# Nanobody variants against a rhodanese-related sulfurtransferase

The surface covered by the nanobody spanned strands, helices and loops of its target, a rhodanese-related sulfurtransferase from Pseudomonadota. It combined aliphatic and aromatic side chains with charged groups of both signs. All structures and binding effects described here were predicted by computation, and none was measured.

Target sequence: MDSISRLCAWFERKSVGQWHEDRGIKIDTIDNPGWSMKADLAGTGLQDKEFPEIRVERSQHDWFVARRNDQAFEAFGGPMNLNKMIECFLAWTE

Starting nanobody: EVQLVESGGGLVQPGGSLTLSCAASGFTFSEYIMAWYRQAPGKKRELVAGILTNGQTLYMDSVKGRFTISRDNAKNSVYLQMNSLRAEDTAVYYCATLDFENWYSISRPEAADLWGQGTLVTVSS

Predicted starting complex, target first:
């Protein structure tokens, strides 16, 4: 199962029963160029699960940051790293 | 032969310190991410700390500021200095390798390629 399908399945499982407006996943392009990803954690059961910050820079276009705060998982990366950002999140949730 | 061998576990009082060591052989050590995981009785194995090939370190919040991971590529060894130990740190500690391409999955133990046998750390008064 590819990373997008796995993310869809994760979201469906967390949305069953009740759906809240402040829950979601946002994926955007950014100017550097690259991607950002934010996954809200409220009501997911992950609010108390630790995530170690990951910060990797290999080249101008191949870089990656992942972290969490009290409210969300956040990742940022170069243009070719979106799938790794998604897989990083999913690996953590499992 | 390819192997990881942990040492340095033992019984220590709360607030005490231990240094764990992991000696690697049979592979090009400097090319792998090294990590420490731990497993308390009845719990899943969890990441404690990792050290990337470029020397960058990462830590679970529960150990940050108390534990320090380091590596010595000349000695094919990775270390975990554990200070201010607490009862909840009691576990079997495992040394593991990850391929650099799998760094993004380090928080999932199943991503590790090679494991040591483990060394027991008991924190008890």
């Amino acid at each position: 199962m590819d990373s997008i399908s796995r993310l869809c399945a994760w979201f469906e499982r967390k949305s069953v029963g009740q759906w809240h407006e402040d829950r979601g996943i946002k994926i955007d392009t950014i100017d550097n160029p690259g991607w950002s990803m934010k996954a809200d954690l409220a009501g997911t059961g992950l609010q108390d699960k630790e995530f170690p910050e990951i910060r990797v820079e290999r080249s101008q276009h191949d870089w990656f940051v992942a972290r969490r705060n009290d409210q969300a998982f956040e990742a940022f990366g170069g243009p070719m790293n979106l799938n790794k950002m998604i897989e990083c999140f999913l690996a953590w949730t499992e | 032969e390819v192997q990881l061998v942990e040492s340095g576990g033992g019984l220590v009082q709360p607030g005490g310190s231990l240094t764990l060591s992991c000696a690697a052989s049979g592979f090009t050590f400097s090319e792998y991410i090294m990590a420490w995981y731990r497993q308390a009785p009845g719990k899943k194995r969890e990441l404690v700390a990792g050290i990337l090939t470029n020397g960058q370190t990462l830590y679970m919040d529960s150990v940050k500021g108390r534990f320090t991971i380091s590596r010595d590529n000349a000695k094919n060894s990775v270390y975990l200095q554990m200070n201010s130990l607490r009862a909840e740190d009691t576990a079997v500690y495992y040394c593991a390798t990850l391929d650099f391409e799998n760094w993004y999955s380090i928080s999932r133990p199943e991503a590790a390629d090679l494991w040591g046998q483990g060394t027991l750390v008991t924190v008890s008064s």

Numbering is sequential along each chain and follows no antibody scheme. The target's strands contributed I54, R55, V56, R58 and F64, its helices R6, K84, E87, C88, A91 and W92, and its loops E50 to E53 and E94. Each step mutated the best binder so far, termed the parent, and was compared with it.

## 1. W to F at position 103 and Y to W at position 104

With both mutations adopted, the target was predicted to be held about as tightly as before. In CDR3, W103 had packed against target I54, V56, F64 and K84, and phenylalanine kept all but K84. W104 added target F64 and C88 to the tyrosine's contacts with K84 and E87, while binder D61 came near the like-charged target E50. Gains and losses may have cancelled, and the parent was retained.

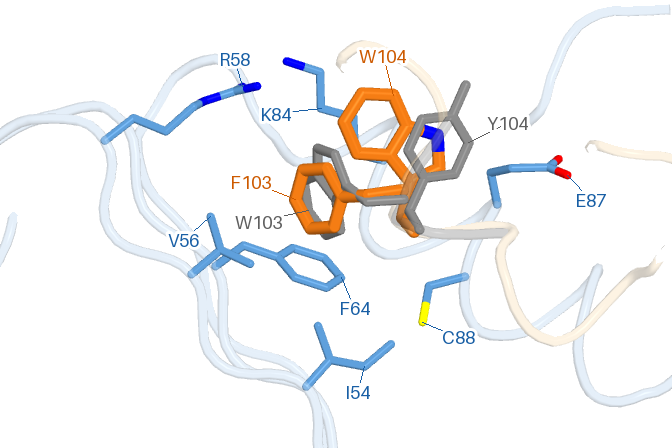
W to F at position 103 and Y to W at position 104, with old side chains gray, new ones orange, and target residues including F64 and K84 blue. Here and below, any dashes link polar atoms that lie close in one sampled model; some don't hold up in repeat predictions, and the text doesn't count them.

## 2. Y to P at position 104

The complex bearing this proline was predicted to be looser than the parent's. Y104 had rested against target K84 and E87, but the variant could not be placed reliably. Proline restricts the backbone and may have distorted CDR3.

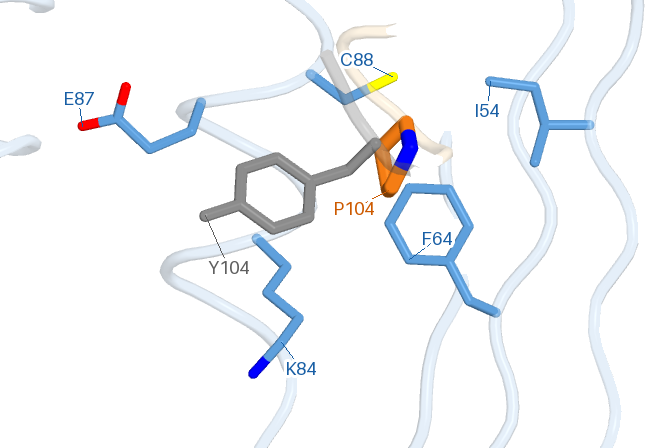
Y to P at position 104, overlaid on the parent's pose near target K84 and E87.

## 3. S to T at position 107

For predicted binding, this mutation was highly beneficial. The CDR3 serine had touched only target W92, whereas threonine also reached F51 and P52, and binder Y104 gained contact with target C88. The added methyl group probably filled space among the target's rings without sacrificing the hydroxyl. This variant became the parent.

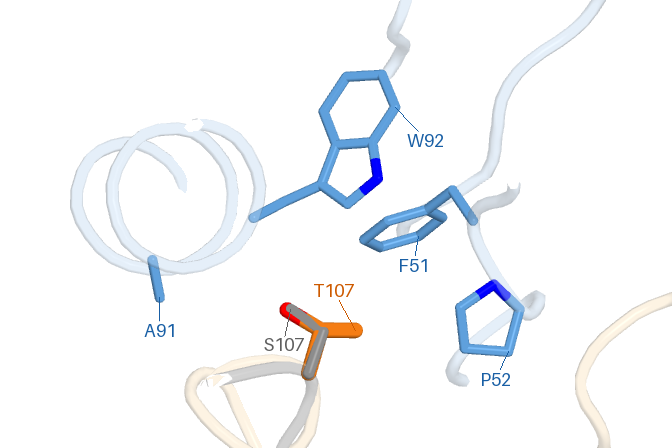
S to T at position 107, beside target F51, P52 and W92.

## 4. T to L at position 107

Leucine was examined next, and computed binding was greatly diminished. It met target F51, P52 and W92 just as threonine had, so the contacts alone did not explain the loss. Its bulk or its lack of a hydroxyl may have been responsible.

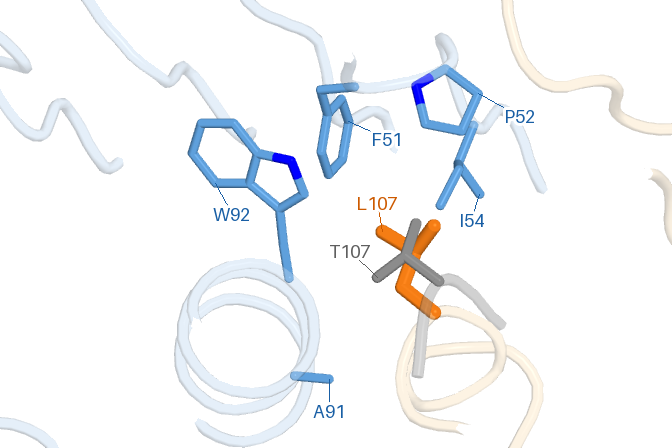
T to L at position 107, with target F51, P52, I54 and W92.

## 5. F to Q at position 100 and E to I at position 101

With this pair, the binder was expected to hold the target far more loosely. In CDR3, F100 had only grazed target R58, while E101 had formed a salt bridge with it. No dependable model of the new complex emerged. Losing the charge pair was a plausible cause, although neither mutation was tested alone.

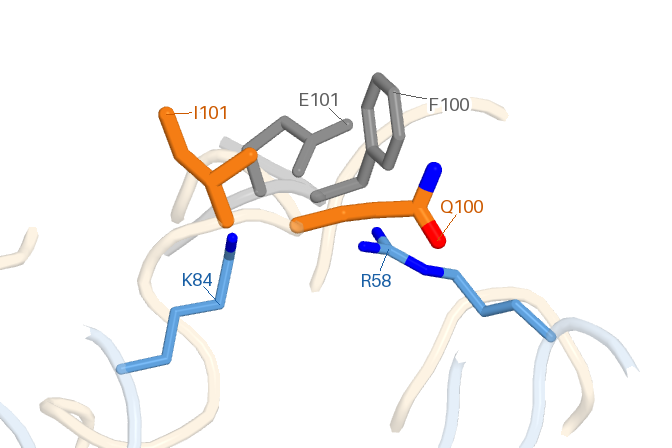
F to Q at position 100 and E to I at position 101, overlaid on the parent's pose near target R58 and K84.

## 6. T to W at position 107

The tryptophan variant's predicted affinity decreased sharply. Threonine had fitted against target F51, P52 and W92, whereas this variant's placement was uncertain. The indole ring was probably too large for that space.

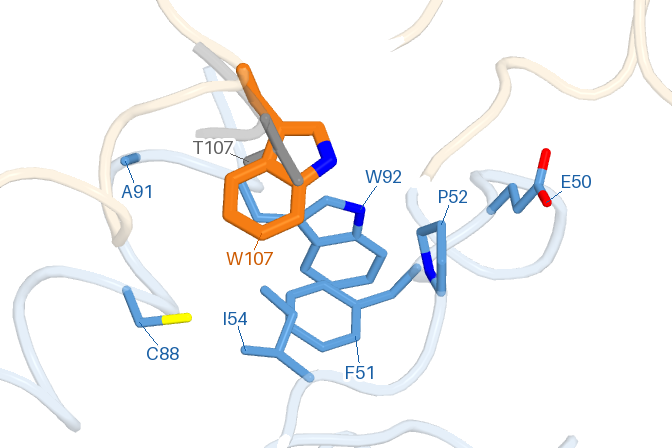
T to W at position 107, among target F51, P52, A91 and W92.

## 7. W to I at position 103

With isoleucine adopted, the target was predicted to be held more tightly. In the parent, W103 had contacted target V56, F64 and K84, while I103 lay against the strand residues I54 and V56. Binder F100 settled onto target V56 and R58, and binder Y104 lost target E87 and C88. A compact, branched hydrophobic residue may have suited the strand better than a broad ring. The mutation was carried forward.

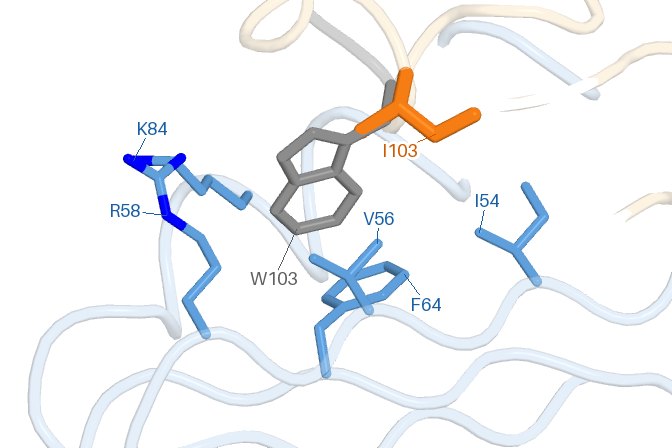
W to I at position 103, beside target I54, V56, F64 and K84.

## 8. E to D at position 101

The modelled complex bearing aspartate was about as tight as the parent's. Both acids formed a salt bridge with target R58, suggesting that charge mattered more than length. The parent kept E101.

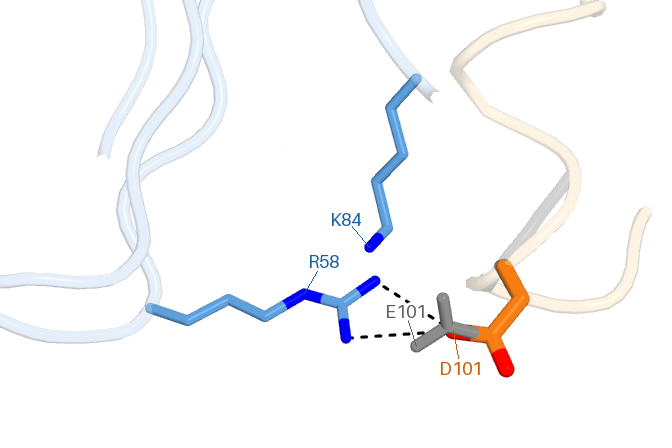
E to D at position 101, with target R58 and K84.

## 9. I to N at position 103

For computed binding, asparagine was very harmful. Isoleucine had covered target I54 and V56, and no convincing arrangement was found after its replacement. Asparagine is similar in length but polar, and its amide was probably a poor partner for these hydrocarbon side chains.

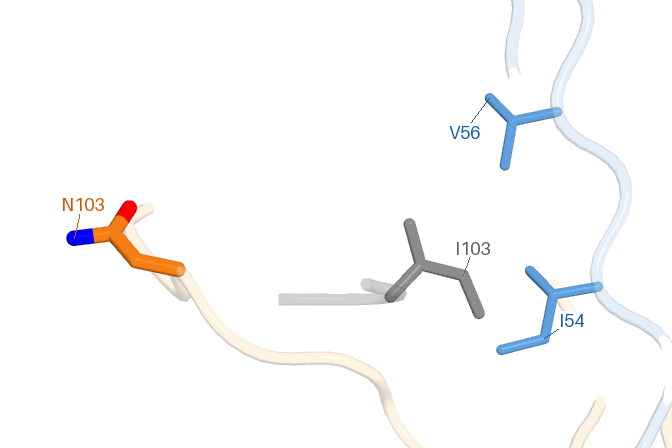
I to N at position 103, overlaid on the parent's pose near target I54 and V56.

## 10. Q to M at position 56 and R to L at position 108

These mutations were examined together, and predicted binding was essentially unaffected. In CDR2, methionine replaced a hydrogen bond to the backbone of target R55 with packing against that residue, and binder L58 gained target I54. In CDR3, leucine still touched target A91 and E94, but lost both the salt bridge to E94 and the likely repulsion from target R6. These exchanges may have balanced, and neither mutation was kept.

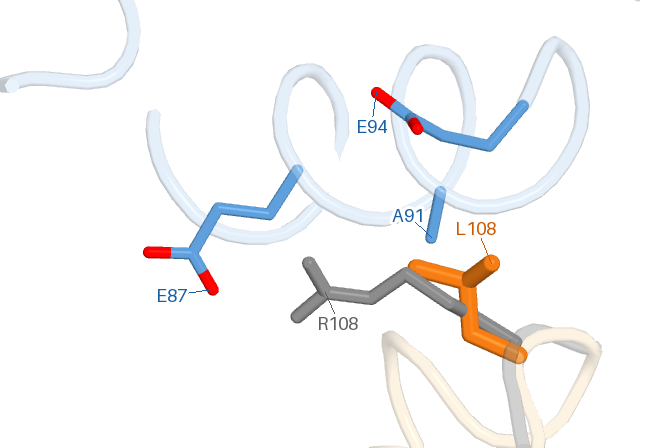
R to L at position 108, beside target E87, A91 and E94.

## 11. L to K at position 58

With lysine at this CDR2 position, the binder was expected to hold the target much more loosely. Leucine had leaned on target P52, but the variant had no well-defined binding mode. A charged, flexible side chain presumably matched the nonpolar proline ring poorly.

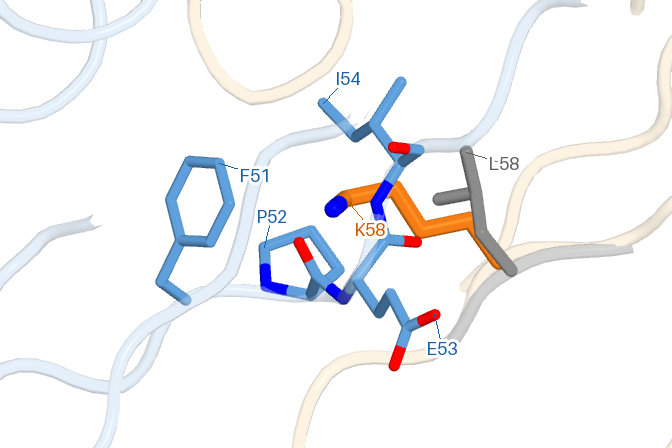
L to K at position 58, overlaid on the parent's pose near target F51, P52 and E53.

## 12. T to A at position 107

The alanine variant's computed affinity fell steeply. In this parent, T107 had packed against target F51, P52 and W92 and hydrogen-bonded to the W92 backbone. Alanine kept only the W92 packing, suggesting that it was too small for the site and missed the hydroxyl.

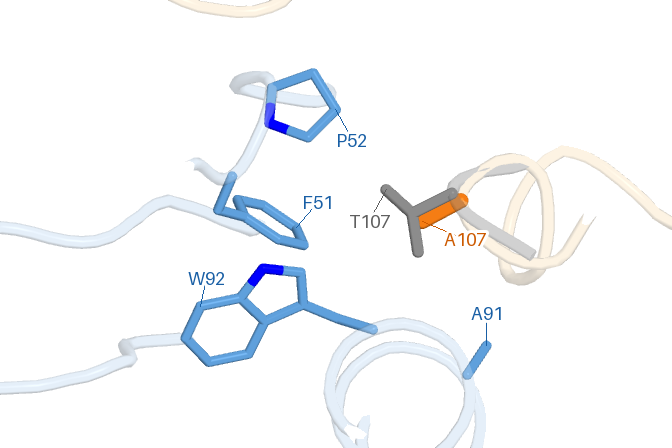
T to A at position 107, with target F51, P52 and W92.

## 13. Y to L at position 104

Were leucine adopted, the target would be held far more weakly, according to the prediction. Like tyrosine, it contacted target F64 and K84, and binder E101 even gained a salt bridge to K84. The contacts did not account for this outcome.

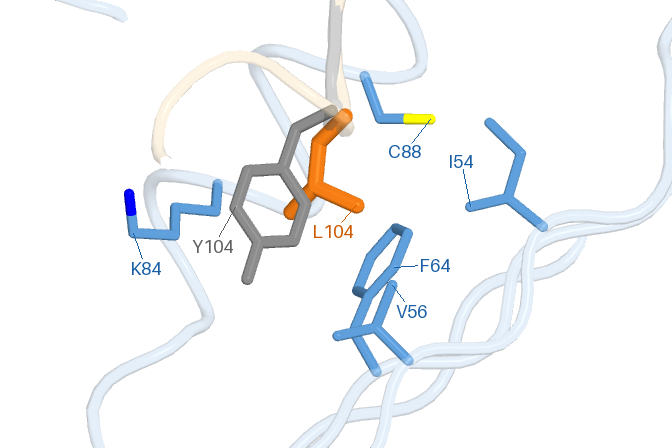
Y to L at position 104, beside target F64, K84 and C88.

## 14. L to Y at position 52 and S to F at position 105

The complex bearing both mutations was predicted to be much looser than the parent's. L52 in CDR2 had only brushed target R55, while S105 in CDR3 had hydrogen-bonded to target E87. The variant could not be positioned with confidence. Either new ring might have crowded the interface, but their effects were not separated.

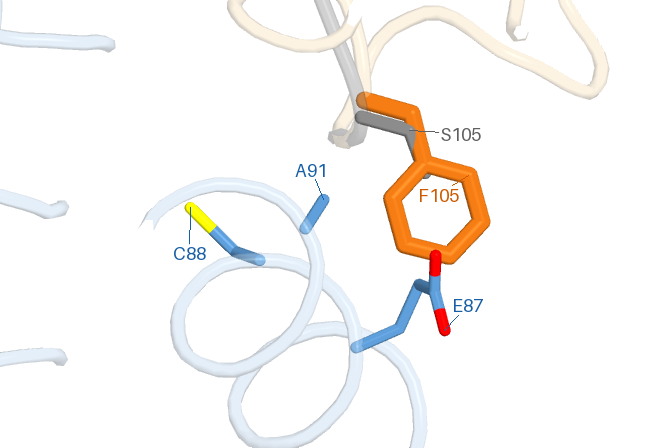
S to F at position 105, overlaid on the parent's pose near target E87, C88 and A91.

## 15. Y to V at position 104

For predicted binding, valine was of little consequence. It kept the tyrosine's contacts with target F64 and K84 and added E87 and C88. An aromatic ring thus seemed dispensable, although the leucine result implied that hydrophobicity alone was insufficient. Y104 was retained.

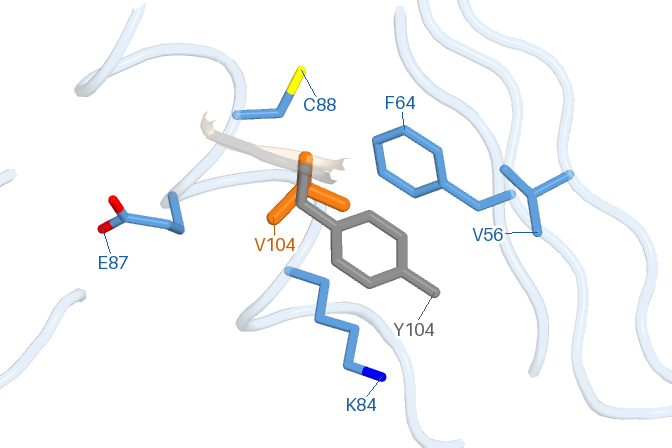
Y to V at position 104, with target F64, K84, E87 and C88.

## 16. F to E at position 100 and S to L at position 105

When this pair was examined, computed binding was enhanced. F100 had packed against target V56 and R58, whereas E100 made a backbone hydrogen bond with R58. L105 exchanged the serine's hydrogen bond to target E87 for packing, and binder Y104 regained contact with E87. Extra negative charge near target R58 or broader packing on the helix may have helped, but neither mutation could be credited alone. Both were carried forward.

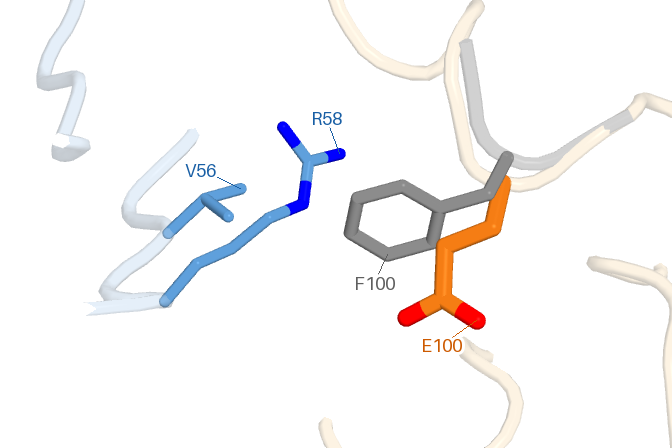
F to E at position 100, beside target V56 and R58.

## The resulting design and the target's preferences

The best design came from step 16. It differed from the start by E100, I103, L105 and T107, ranked far above it in predicted binding, and had a confidently modelled interface.

Final nanobody: EVQLVESGGGLVQPGGSLTLSCAASGFTFSEYIMAWYRQAPGKKRELVAGILTNGQTLYMDSVKGRFTISRDNAKNSVYLQMNSLRAEDTAVYYCATLDEENIYLITRPEAADLWGQGTLVTVSS

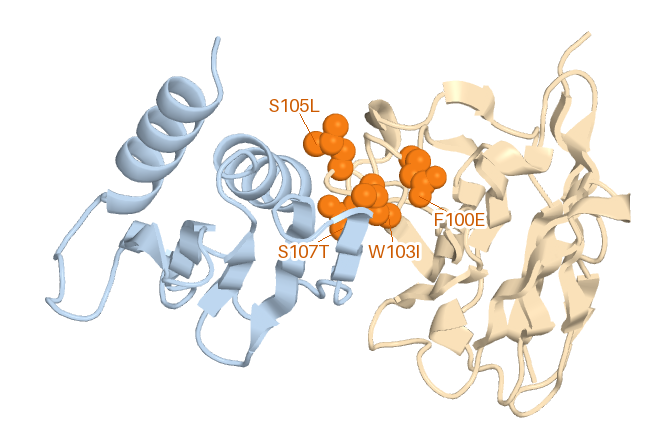
The whole final complex, with the target pale blue, the binder pale orange and side chains that differ from the start as orange spheres.

The predictions favored a closely fitted CDR3. Position 107 was best served by threonine against target F51, P52 and W92, with both smaller and larger residues faring much worse. Position 103 favored a compact hydrophobic side chain over target V56, and position 101 accepted either acid opposite target R58. Tyrosine or valine suited position 104, near target F64 and K84, while binder E100 and L105 were favored as a pair. Outside CDR3, nonpolar binder L58 covered target P52, and the unvaried framework residues M60, D61 and S62 engaged target E50. Binder Q56 and R108 tolerated joint replacement by nonpolar residues.

The predictions argued against lysine at binder position 58, asparagine at 103, and proline or leucine at 104. Less certainly, because the mutations came in pairs, they also disfavored removing the acid at 101 and placing aromatic rings at 52 and 105.